# Tuning an antibody against a bacterial UPF0225 protein

The starting design is an antibody Fv that lies across a helix and a neighbouring set of strands on UPF0225 protein J5U18_05080, from Sphingobacteriaceae. Nothing here is measured in an experiment: structures and binding effects are all computational predictions. HC and LC mark the binder's heavy and light chains, each numbered sequentially.

Target: MKQSCPCGLAESYENCCLRIHSDLKVATTAEKLMRARYTAFVVQNIDFLVHTYHPSTRGEQEPEAIAQWAAENKWVGLEIIHATANTVEFKAHFLDASMQAHTHHERSTFKEFEGCWYFVDGLLVS

Starting design: VH: QVQLVQSGAEVKKPGASVKVSCKGSGYTFIYRNIHWVRQAPGQRLEWIGEINPKTGKTKYNQKFKGRVTLTVDISASTAYMELSSLRSEDTAVYYCARLKYIGTYRFFDIWGQGTLVTVSS VL: DVVMTQSPLSLPVTPGEPASISCRSSQSLLRSNRRIRVNWYLQKPGQSPQLLIYGTSNRASGVPDRFSGSGSGTDFTLKISRVEAEDVGVYYCMQLRKGIATFGQGTKVEIK

Folding the sequences together gives this model.
């Protein structure tokens, strides 16, 4: 059985987010970048997560912290609530280390830099 | 239950060293950094440093540079803080705290019960 | 080098009345697109600190809804809508940036 991309689109990972992981220019919208970042948490592609922070916020990141959050949880689904040209509101569903279900609800802001989309910051939606 | 349990109180003389332990349970130890914080009597909380249990990478408050060493024993799920060349002003309660991440948010969600270290002649 | 400044440092309160604690970060916002976020901790007498609010406004699990946090820029506020006797202790704001934790001076809340 061929699995669809973790990001929730019907295409396989190889024909979807992996292409973006291999070439950031393939993410032509903020939503495509956001989906690729979610999938990077699932597959633990930490380099992609770090390098897709906008330069204005990238220096505040700690790669080990990102890796710990990605590895600690089992990511089970992504739901896009609303997207604009430069924002994406989403729910990421996951199981913690004790197998308890949680939902991460965030409104993320994105900016273009040198022709590619980058993640700036995310605010929790309560 | 998620817990950080620290070693018991210590009484030391100036110039000695102390090693405080912090055992984590109820979670996967290598996935959360451990921070160390102290509180002298009547004073504010003061950050000492952090350690990544998976890699052993540390970061220290410059105030303690050269006197503090943070280590872990992964097999025992235990972090250690060793403070050397003790002075009377090092008398404080020493806490370990677990770092938690939610998205871009970072905070200490669980603290140990504290370890009183008394430095007196 | 971030400095966190709290006011007031001492806050005597009457049970049932509201209380408010302010916290200011010295971090510059020049050239930054990320908002500053603070965490709030309560240290009850004889106890270790406990998390109340993370990321400025998010209540930790088990924290009563009479506690709320807000703020923007460099200025942050913790509010207690109706103070109860169990709320006495020292309240700390904290900023964690690049792995370095910086605490405010603490605000001692006590019953009049």
């Amino acid at each position: 059985m061929k699995q669809s991309c973790p990001c929730g689109l019907a295409e396989s990972y190889e024909n979807c987010c992996l292409r973006i992981h291999s070439d950031l220019k393939v993410a032509t919208t903020a939503e495509k970048l956001m989906r690729a970042r979610y999938t990077a948490f699932v597959v633990q592609n930490i380099d992609f997560l770090v390098h897709t922070y906008h330069p204005s916020t990238r220096g505040e990141q700690e790669p080990e912290a990102i890796a710990q959050w990605a590895a600690e949880n089992k990511w089970v689904g992504l739901e896009i609530i609303h997207a604009t040209a430069n924002t994406v509101e989403f729910k990421a569903h996951f199981l913690d280390a004790s197998m308890q279900a949680h939902t991460h609800h965030e409104r993320s802001t994105f900016k273009e830099f040198e022709g590619c989309w980058y993640f700036v910051d995310g605010l929790l939606v309560s | 239950q998620v817990q950080l349990v620290q070693s018991g109180a210590e009484v030391k003389k100036p110039g000695a060293s102390v090693k405080v332990s912090c055992k984590g349970s109820g979670y996967t130890f290598i996935y959360r950094n451990i921070h160390w914080v102290r509180q002298a009597p009547g004073q504010r909380l003061e950050w000492i440093g952090e350690i990544n249990p998976k890699t052993g990478k540390t970061k220290y408050n410059q105030k303690f540079k050269g006197r503090v060493t943070l280590t872990v024993d992964i097999s025992a799920s235990t972090a250690y803080m060793e403070l050397s060349s003790l002075r009377s002003e090092d008398t404080a309660v020493y806490y370990c705290a677990r770092l938690k991440y939610i998205g871009t948010y970072r905070f200490f969600d669980i603290w140990g019960q504290g370890t009183l270290v008394t430095v007196s002649s | 080098d971030v400095v966190m400044t709290q006011s007031p440092l001492s806050l005597p309160v009457t049970p049932g009345e509201p209380a408010s604690i302010s916290c200011r970060s010295s971090q510059s916002l020049l050239r930054s697109n990320r908002r500053i976020r603070v965490n709030w901790y309560l240290q009850k007498p004889g106890q270790s600190p406990q998390l109340l609010i993370y990321g400025t406004s998010n209540r930790a699990s088990g924290v009563p809804d009479r506690f709320s946090g807000s703020g923007s820029g460099t200025d942050f506020t913790l509010k207690i809508s109706r103070v109860e006797a169990e709320d006495v202790g020292v309240y700390y704001c904290m900023q964690l940036r690049k792995g370095i934790a910086t605490f405010g001076q603490g605000t001692k809340v006590e019953i009049k």

HC Y101 rests on the target's helix at A65, Q68 and W69. Basic binder residues meet the glutamates along this stretch: LC R97 pairs with E60, HC K59 with E62, HC K57 with E64 and HC R32 with E72. On the target's strands, HC T104 and LC R37 engage D121 and the G122 backbone, while HC I102 and HC Y105 lie against L124.

Each new design is made from, and compared with, the best so far, called the reference.

## The helix and the strands beside it

What happens with HC Y to F at position 31, N to R at position 33 and Y to Q at position 101? Predicted binding is weaker. HC R33 trades a hydrogen bond to target Q68 for a salt bridge with E62, but HC K57 and K59 lose theirs. HC Q101 only grazes the helix that tyrosine rested on, suggesting that a flexible polar side chain covers this surface poorly.

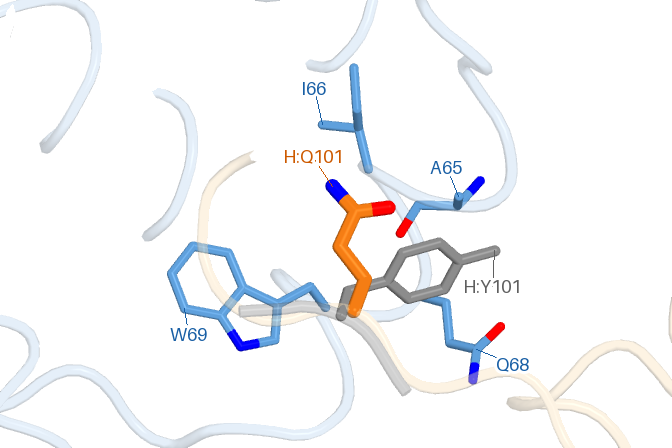
HC Y to Q at position 101, with the old side chain gray, the new one orange and target A65, I66, Q68 and W69 blue. Only one of the repeated predictions is pictured each time, with dashes for its possible hydrogen bonds; the text goes by what most predictions agree on, which may be fewer bonds.

How about HC G to S at position 26, with LC R to S at position 37 and N to Y at position 58? Computed binding goes down sharply, and no reliable pose emerges. Of the original residues, only LC R37 is closely engaged. Serine cannot reproduce its salt bridge with target D121, a plausible but untested cause.

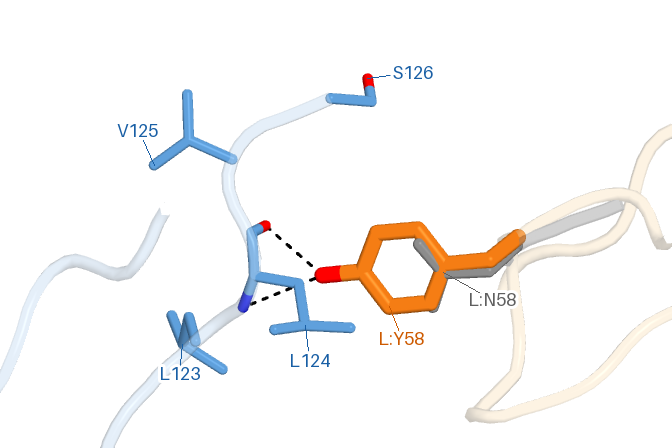
LC N to Y at position 58, near target L123, L124, V125 and S126.

What comes of HC G to S at position 103, with LC R to Y at position 31 and S to R at position 32? Predicted binding is about unchanged, and the reference stays. HC S103 meets target W69 and hydrogen-bonds to E106, while its neighbour HC T104 gains contact with target Y53 but loses its bond to the G122 backbone. These shifts may cancel. Neither new LC residue makes lasting contact.

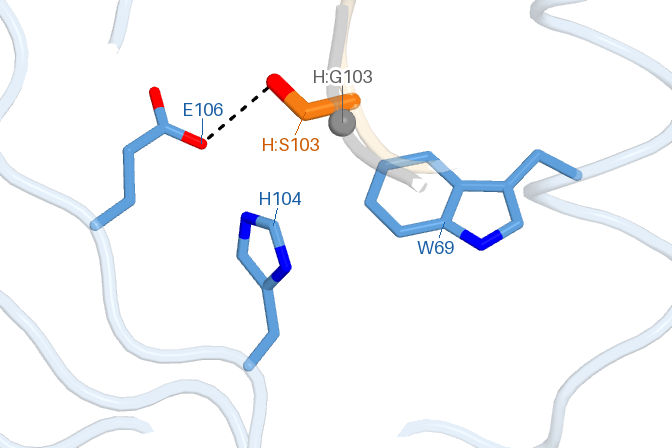
HC G to S at position 103, beside target W69, H104 and E106.

What about HC R to F at position 106, with LC N to F at position 33 and R to H at position 34? The predicted effect is negative. HC F106 settles against target Q61, E62 and A65, but LC F33 gives up the hydrogen bond to target S56 and the contact with V120. LC H34 still touches target E60, though histidine is mostly uncharged. The added packing may not repay those losses.

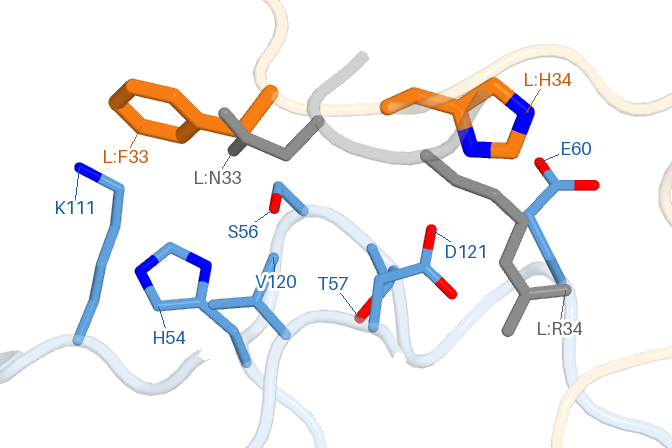
LC N to F at position 33 and R to H at position 34, near target S56, E60 and V120.

How does the design fare with HC N to D at position 52 and Y to H at position 105, plus LC R to I at position 97? Predicted binding is much weaker. The pose is uncertain, so only the old contacts offer clues. Isoleucine cannot keep the salt bridge to target E60, aspartate would bring negative charge near E64, and histidine offers L124 less nonpolar surface than tyrosine.

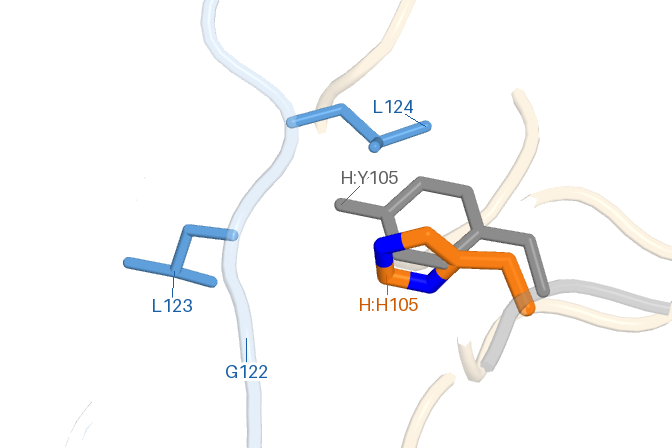
HC Y to H at position 105, beside target G122, L123 and L124.

## Around the target's W69

What follows from HC Y to F at position 31 and Y to I at position 101, with LC R to H at position 31? Computed binding goes up sharply, and this design becomes the reference. HC I101 lets go of target Q68 but keeps the packing against A65 and W69 and the backbone hydrogen bond with W69. The other mutated positions keep their contacts, while LC N33 reaches target K111 and LC R34 gains a salt bridge with E60.

A compact hydrophobic side chain plausibly suits this alanine and tryptophan surface. HC F31 also appears in the poorer glutamine design, which points toward position 101, although no mutation is tested alone.

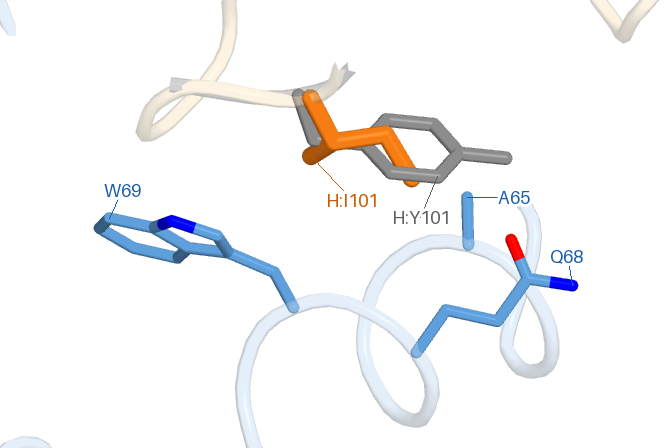
HC Y to I at position 101, beside target A65, Q68 and W69.

What do HC I to Y at position 102, LC H to Y at position 31 and LC K to Y at position 98 do? They are predicted to weaken binding greatly. HC Y102 adds contacts with target W69, F94 and H104, LC Y98 hydrogen-bonds to target E60, and LC Y31 finds no stable partner. Meanwhile HC T104 loses its bonds to target D121 and G122, perhaps because the larger ring nearby shifts the loop.

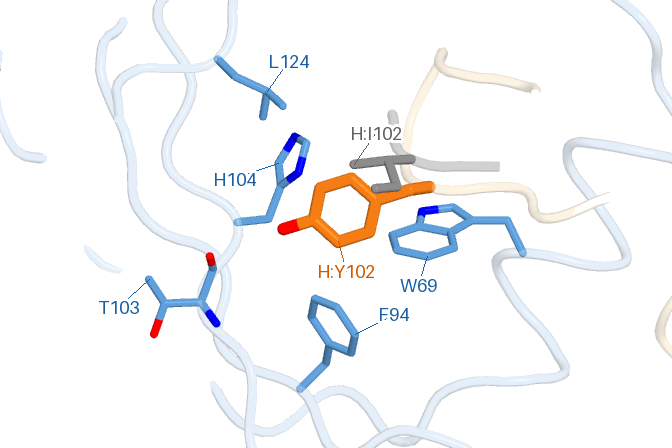
HC I to Y at position 102, among target W69, F94, H104 and L124.

And HC R to Y at position 32 and G to F at position 103, with LC R to N at position 34? The predicted effect is strongly negative. HC F103 reaches a hydrophobic cluster that includes target F41, W69 and W75. However, the replaced arginines' salt bridges to target E72 and E60 disappear, and HC I102 leaves target L124. The extra aromatic contact apparently cannot compensate.

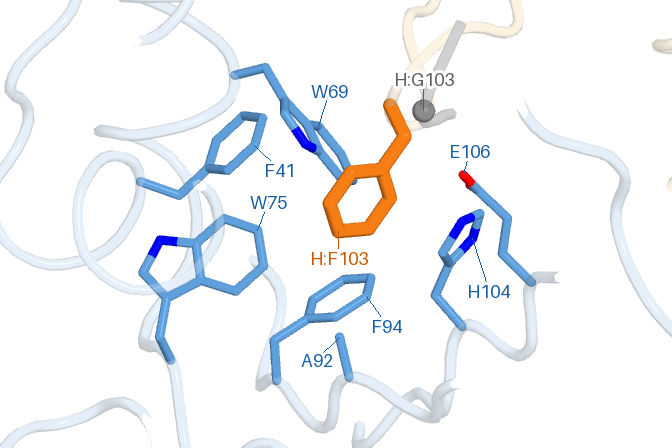
HC G to F at position 103, among target F41, W69, W75 and H104.

## The target's strands and the loop around S56

What happens with HC T to V at position 104, plus LC R to N at position 34 and K to Y at position 98? Computed binding drops steeply, leaving no dependable model of the complex. Valine resembles threonine in shape but lacks the hydroxyl that can bond to target D121 and G122. That loss may matter, as may removing the charge of LC R34 from beside target E60.

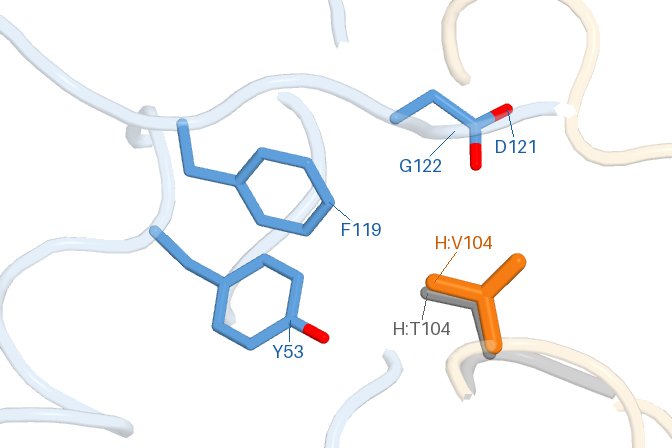
HC T to V at position 104, near target Y53, F119, D121 and G122.

How about HC F to L at position 31 and G to S at position 103, with LC N to R at position 33? Predicted binding is weaker. HC L31 keeps the existing contacts, and HC S103 again bonds to target E106 as HC T104 releases target G122. LC R33 loses asparagine's hydrogen bonds and puts a positive charge beside target K111, where repulsion is likely.

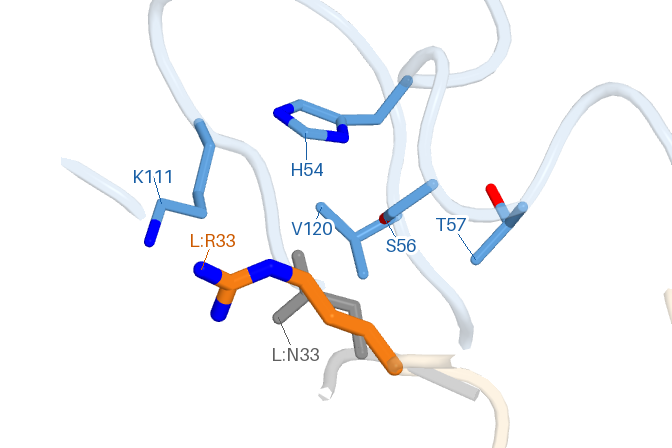
LC N to R at position 33, near target S56, K111 and V120.

What is the effect of HC N to Y at position 33 and I to V at position 102, with LC N to H at position 33? Computed binding holds roughly level, so these mutations are not kept. HC Y33 spreads over target E64, A65 and Q68, and HC V102 still meets target L124. LC H33 retains target K111 but loses S56 and V120, possibly offsetting the added helix contact.

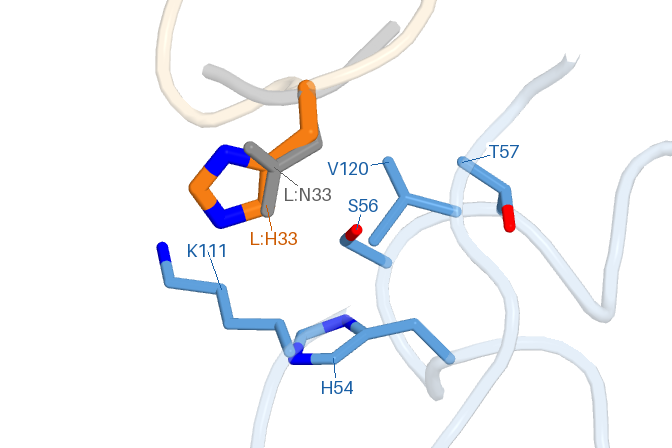
LC N to H at position 33, near target S56, K111 and V120.

What comes of HC F to L at position 31, I to T at position 102 and T to Y at position 104? This combination is predicted to weaken binding severely, and the binder cannot be placed with confidence. HC T104 normally sits against target F119 while bonding to D121 and G122. Tyrosine carries its hydroxyl much farther out and probably cannot preserve that arrangement.

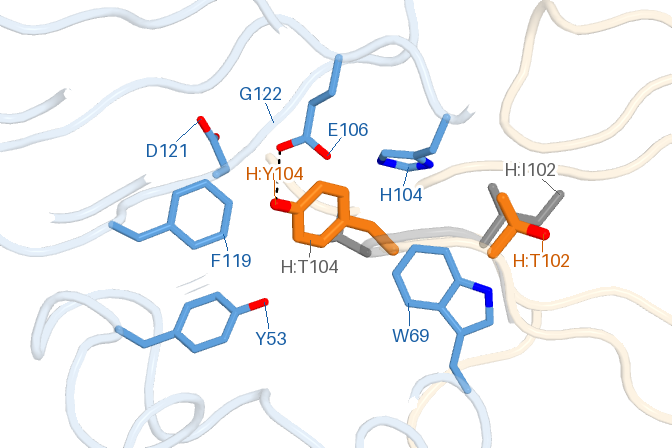
HC T to Y at position 104 and I to T at position 102, near target W69, F119, D121 and G122.

## The HC loops along the helix

How does the design respond to HC F to N at position 31, R to K at position 32 and R to V at position 106? Predicted binding is far weaker, with no trustworthy pose to explain why. In the reference, HC F31 and R32 lie against the target's helix near E72, while HC R106 only brushes target A65 and I66. Lysine keeps the charge, so lost packing or altered loop shape may be involved.

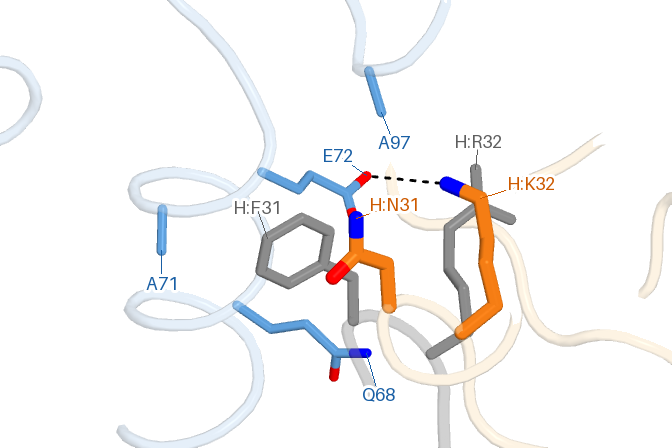
HC F to N at position 31 and R to K at position 32, near target Q68, A71 and E72.

What about HC F to L at position 31, I to Y at position 101 and T to Q at position 104? Computed binding falls a long way. HC Y101 regains its hydrogen bond to target Q68 but loses the backbone bond with W69, and HC L31 slips off target A71. HC Q104 bonds to target Y53 in place of D121 and G122, suggesting that polarity needs the appropriate reach here.

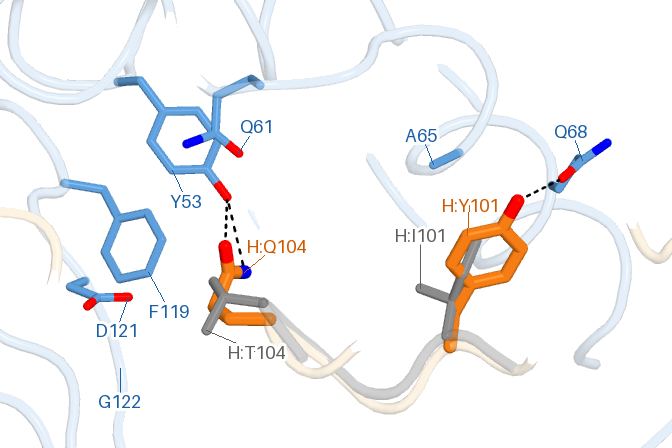
HC T to Q at position 104 and I to Y at position 101, near target Y53, Q68, F119 and D121.

What do HC L to R at position 99 and I to T at position 102 do alongside LC N to L at position 33? They are predicted to strengthen binding, giving a new reference. Where leucine had no regular partner, HC R99 forms a salt bridge with target E62 and a hydrogen bond to Q68. HC T102 keeps target L124, and LC L33 leaves target S56 and K111 to rest against H54 and V120. Both the charge pairing and the nonpolar fit could contribute.

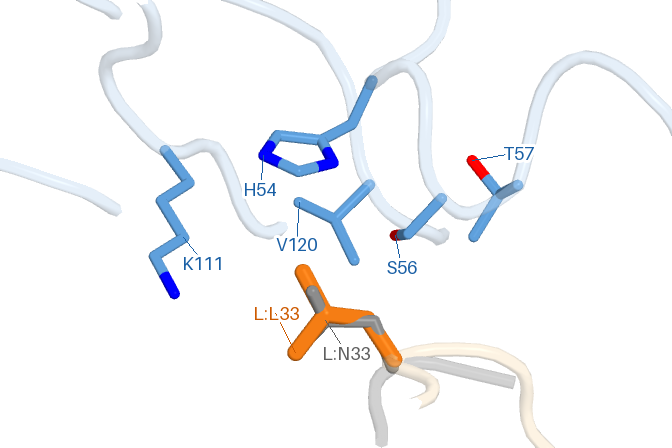
LC N to L at position 33, near target H54, S56, K111 and V120.

What happens with HC I to Y at position 101 and T to R at position 104, plus LC R to K at position 97? The predicted effect is strongly negative. HC R104 gains a salt bridge with target E106, but loses threonine's hydrogen bonds and approaches the target's own positively charged R37. HC Y101 lacks the backbone bond with target W69, and LC K97 touches target E60 without a salt bridge. Any of these could be costly.

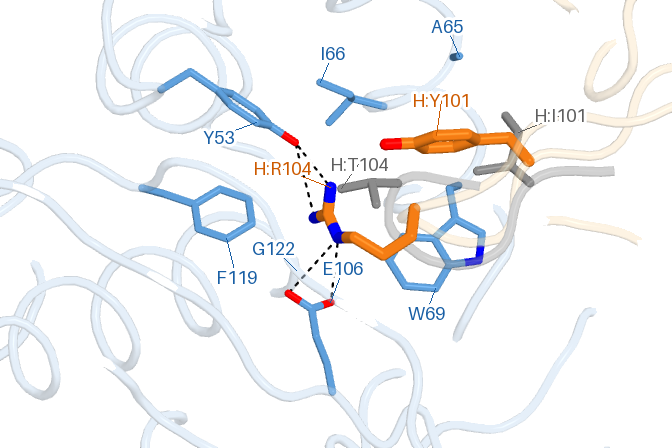
HC T to R at position 104 and I to Y at position 101, near target Y53, W69, E106 and F119.

## The interface as a whole

The best design carries HC F31, R99, I101 and T102 with LC H31 and L33. Its predicted binding is much stronger than the starting design's, and its interface is modelled with confidence.

Final design: VH: QVQLVQSGAEVKKPGASVKVSCKGSGYTFIFRNIHWVRQAPGQRLEWIGEINPKTGKTKYNQKFKGRVTLTVDISASTAYMELSSLRSEDTAVYYCARRKITGTYRFFDIWGQGTLVTVSS VL: DVVMTQSPLSLPVTPGEPASISCRSSQSLLHSLRRIRVNWYLQKPGQSPQLLIYGTSNRASGVPDRFSGSGSGTDFTLKISRVEAEDVGVYYCMQLRKGIATFGQGTKVEIK

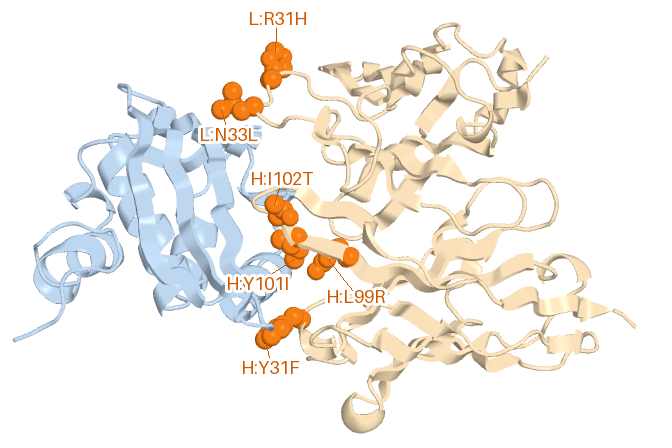
The final complex, with the target pale blue, the binder pale orange and the mutated side chains as orange spheres.

Because the mutations come in groups, preferences at single positions remain inferences. Along the target's helix, the predictions favor a compact hydrophobic residue at HC 101 against A65 and W69, and accept phenylalanine at HC 31 against A71 and E72. They also favor positive partners for the target's glutamates: LC R34 and R97 for E60, HC K59 and R99 for E62, HC K57 for E64 and HC R32 for E72.

On the strands, they favor the small, hydroxyl-bearing HC T104 and the basic LC R37 at target D121 and G122, with HC Y105 covering target L124. Modestly sized side chains suit HC 102, and leucine suits LC 33.

The predictions argue against replacing HC T104, removing arginines that face acidic residues, or placing positive charge beside target K111. They also disfavor the designs with aromatic rings at HC 102 or 103, where new packing arrives together with the loss of established contacts.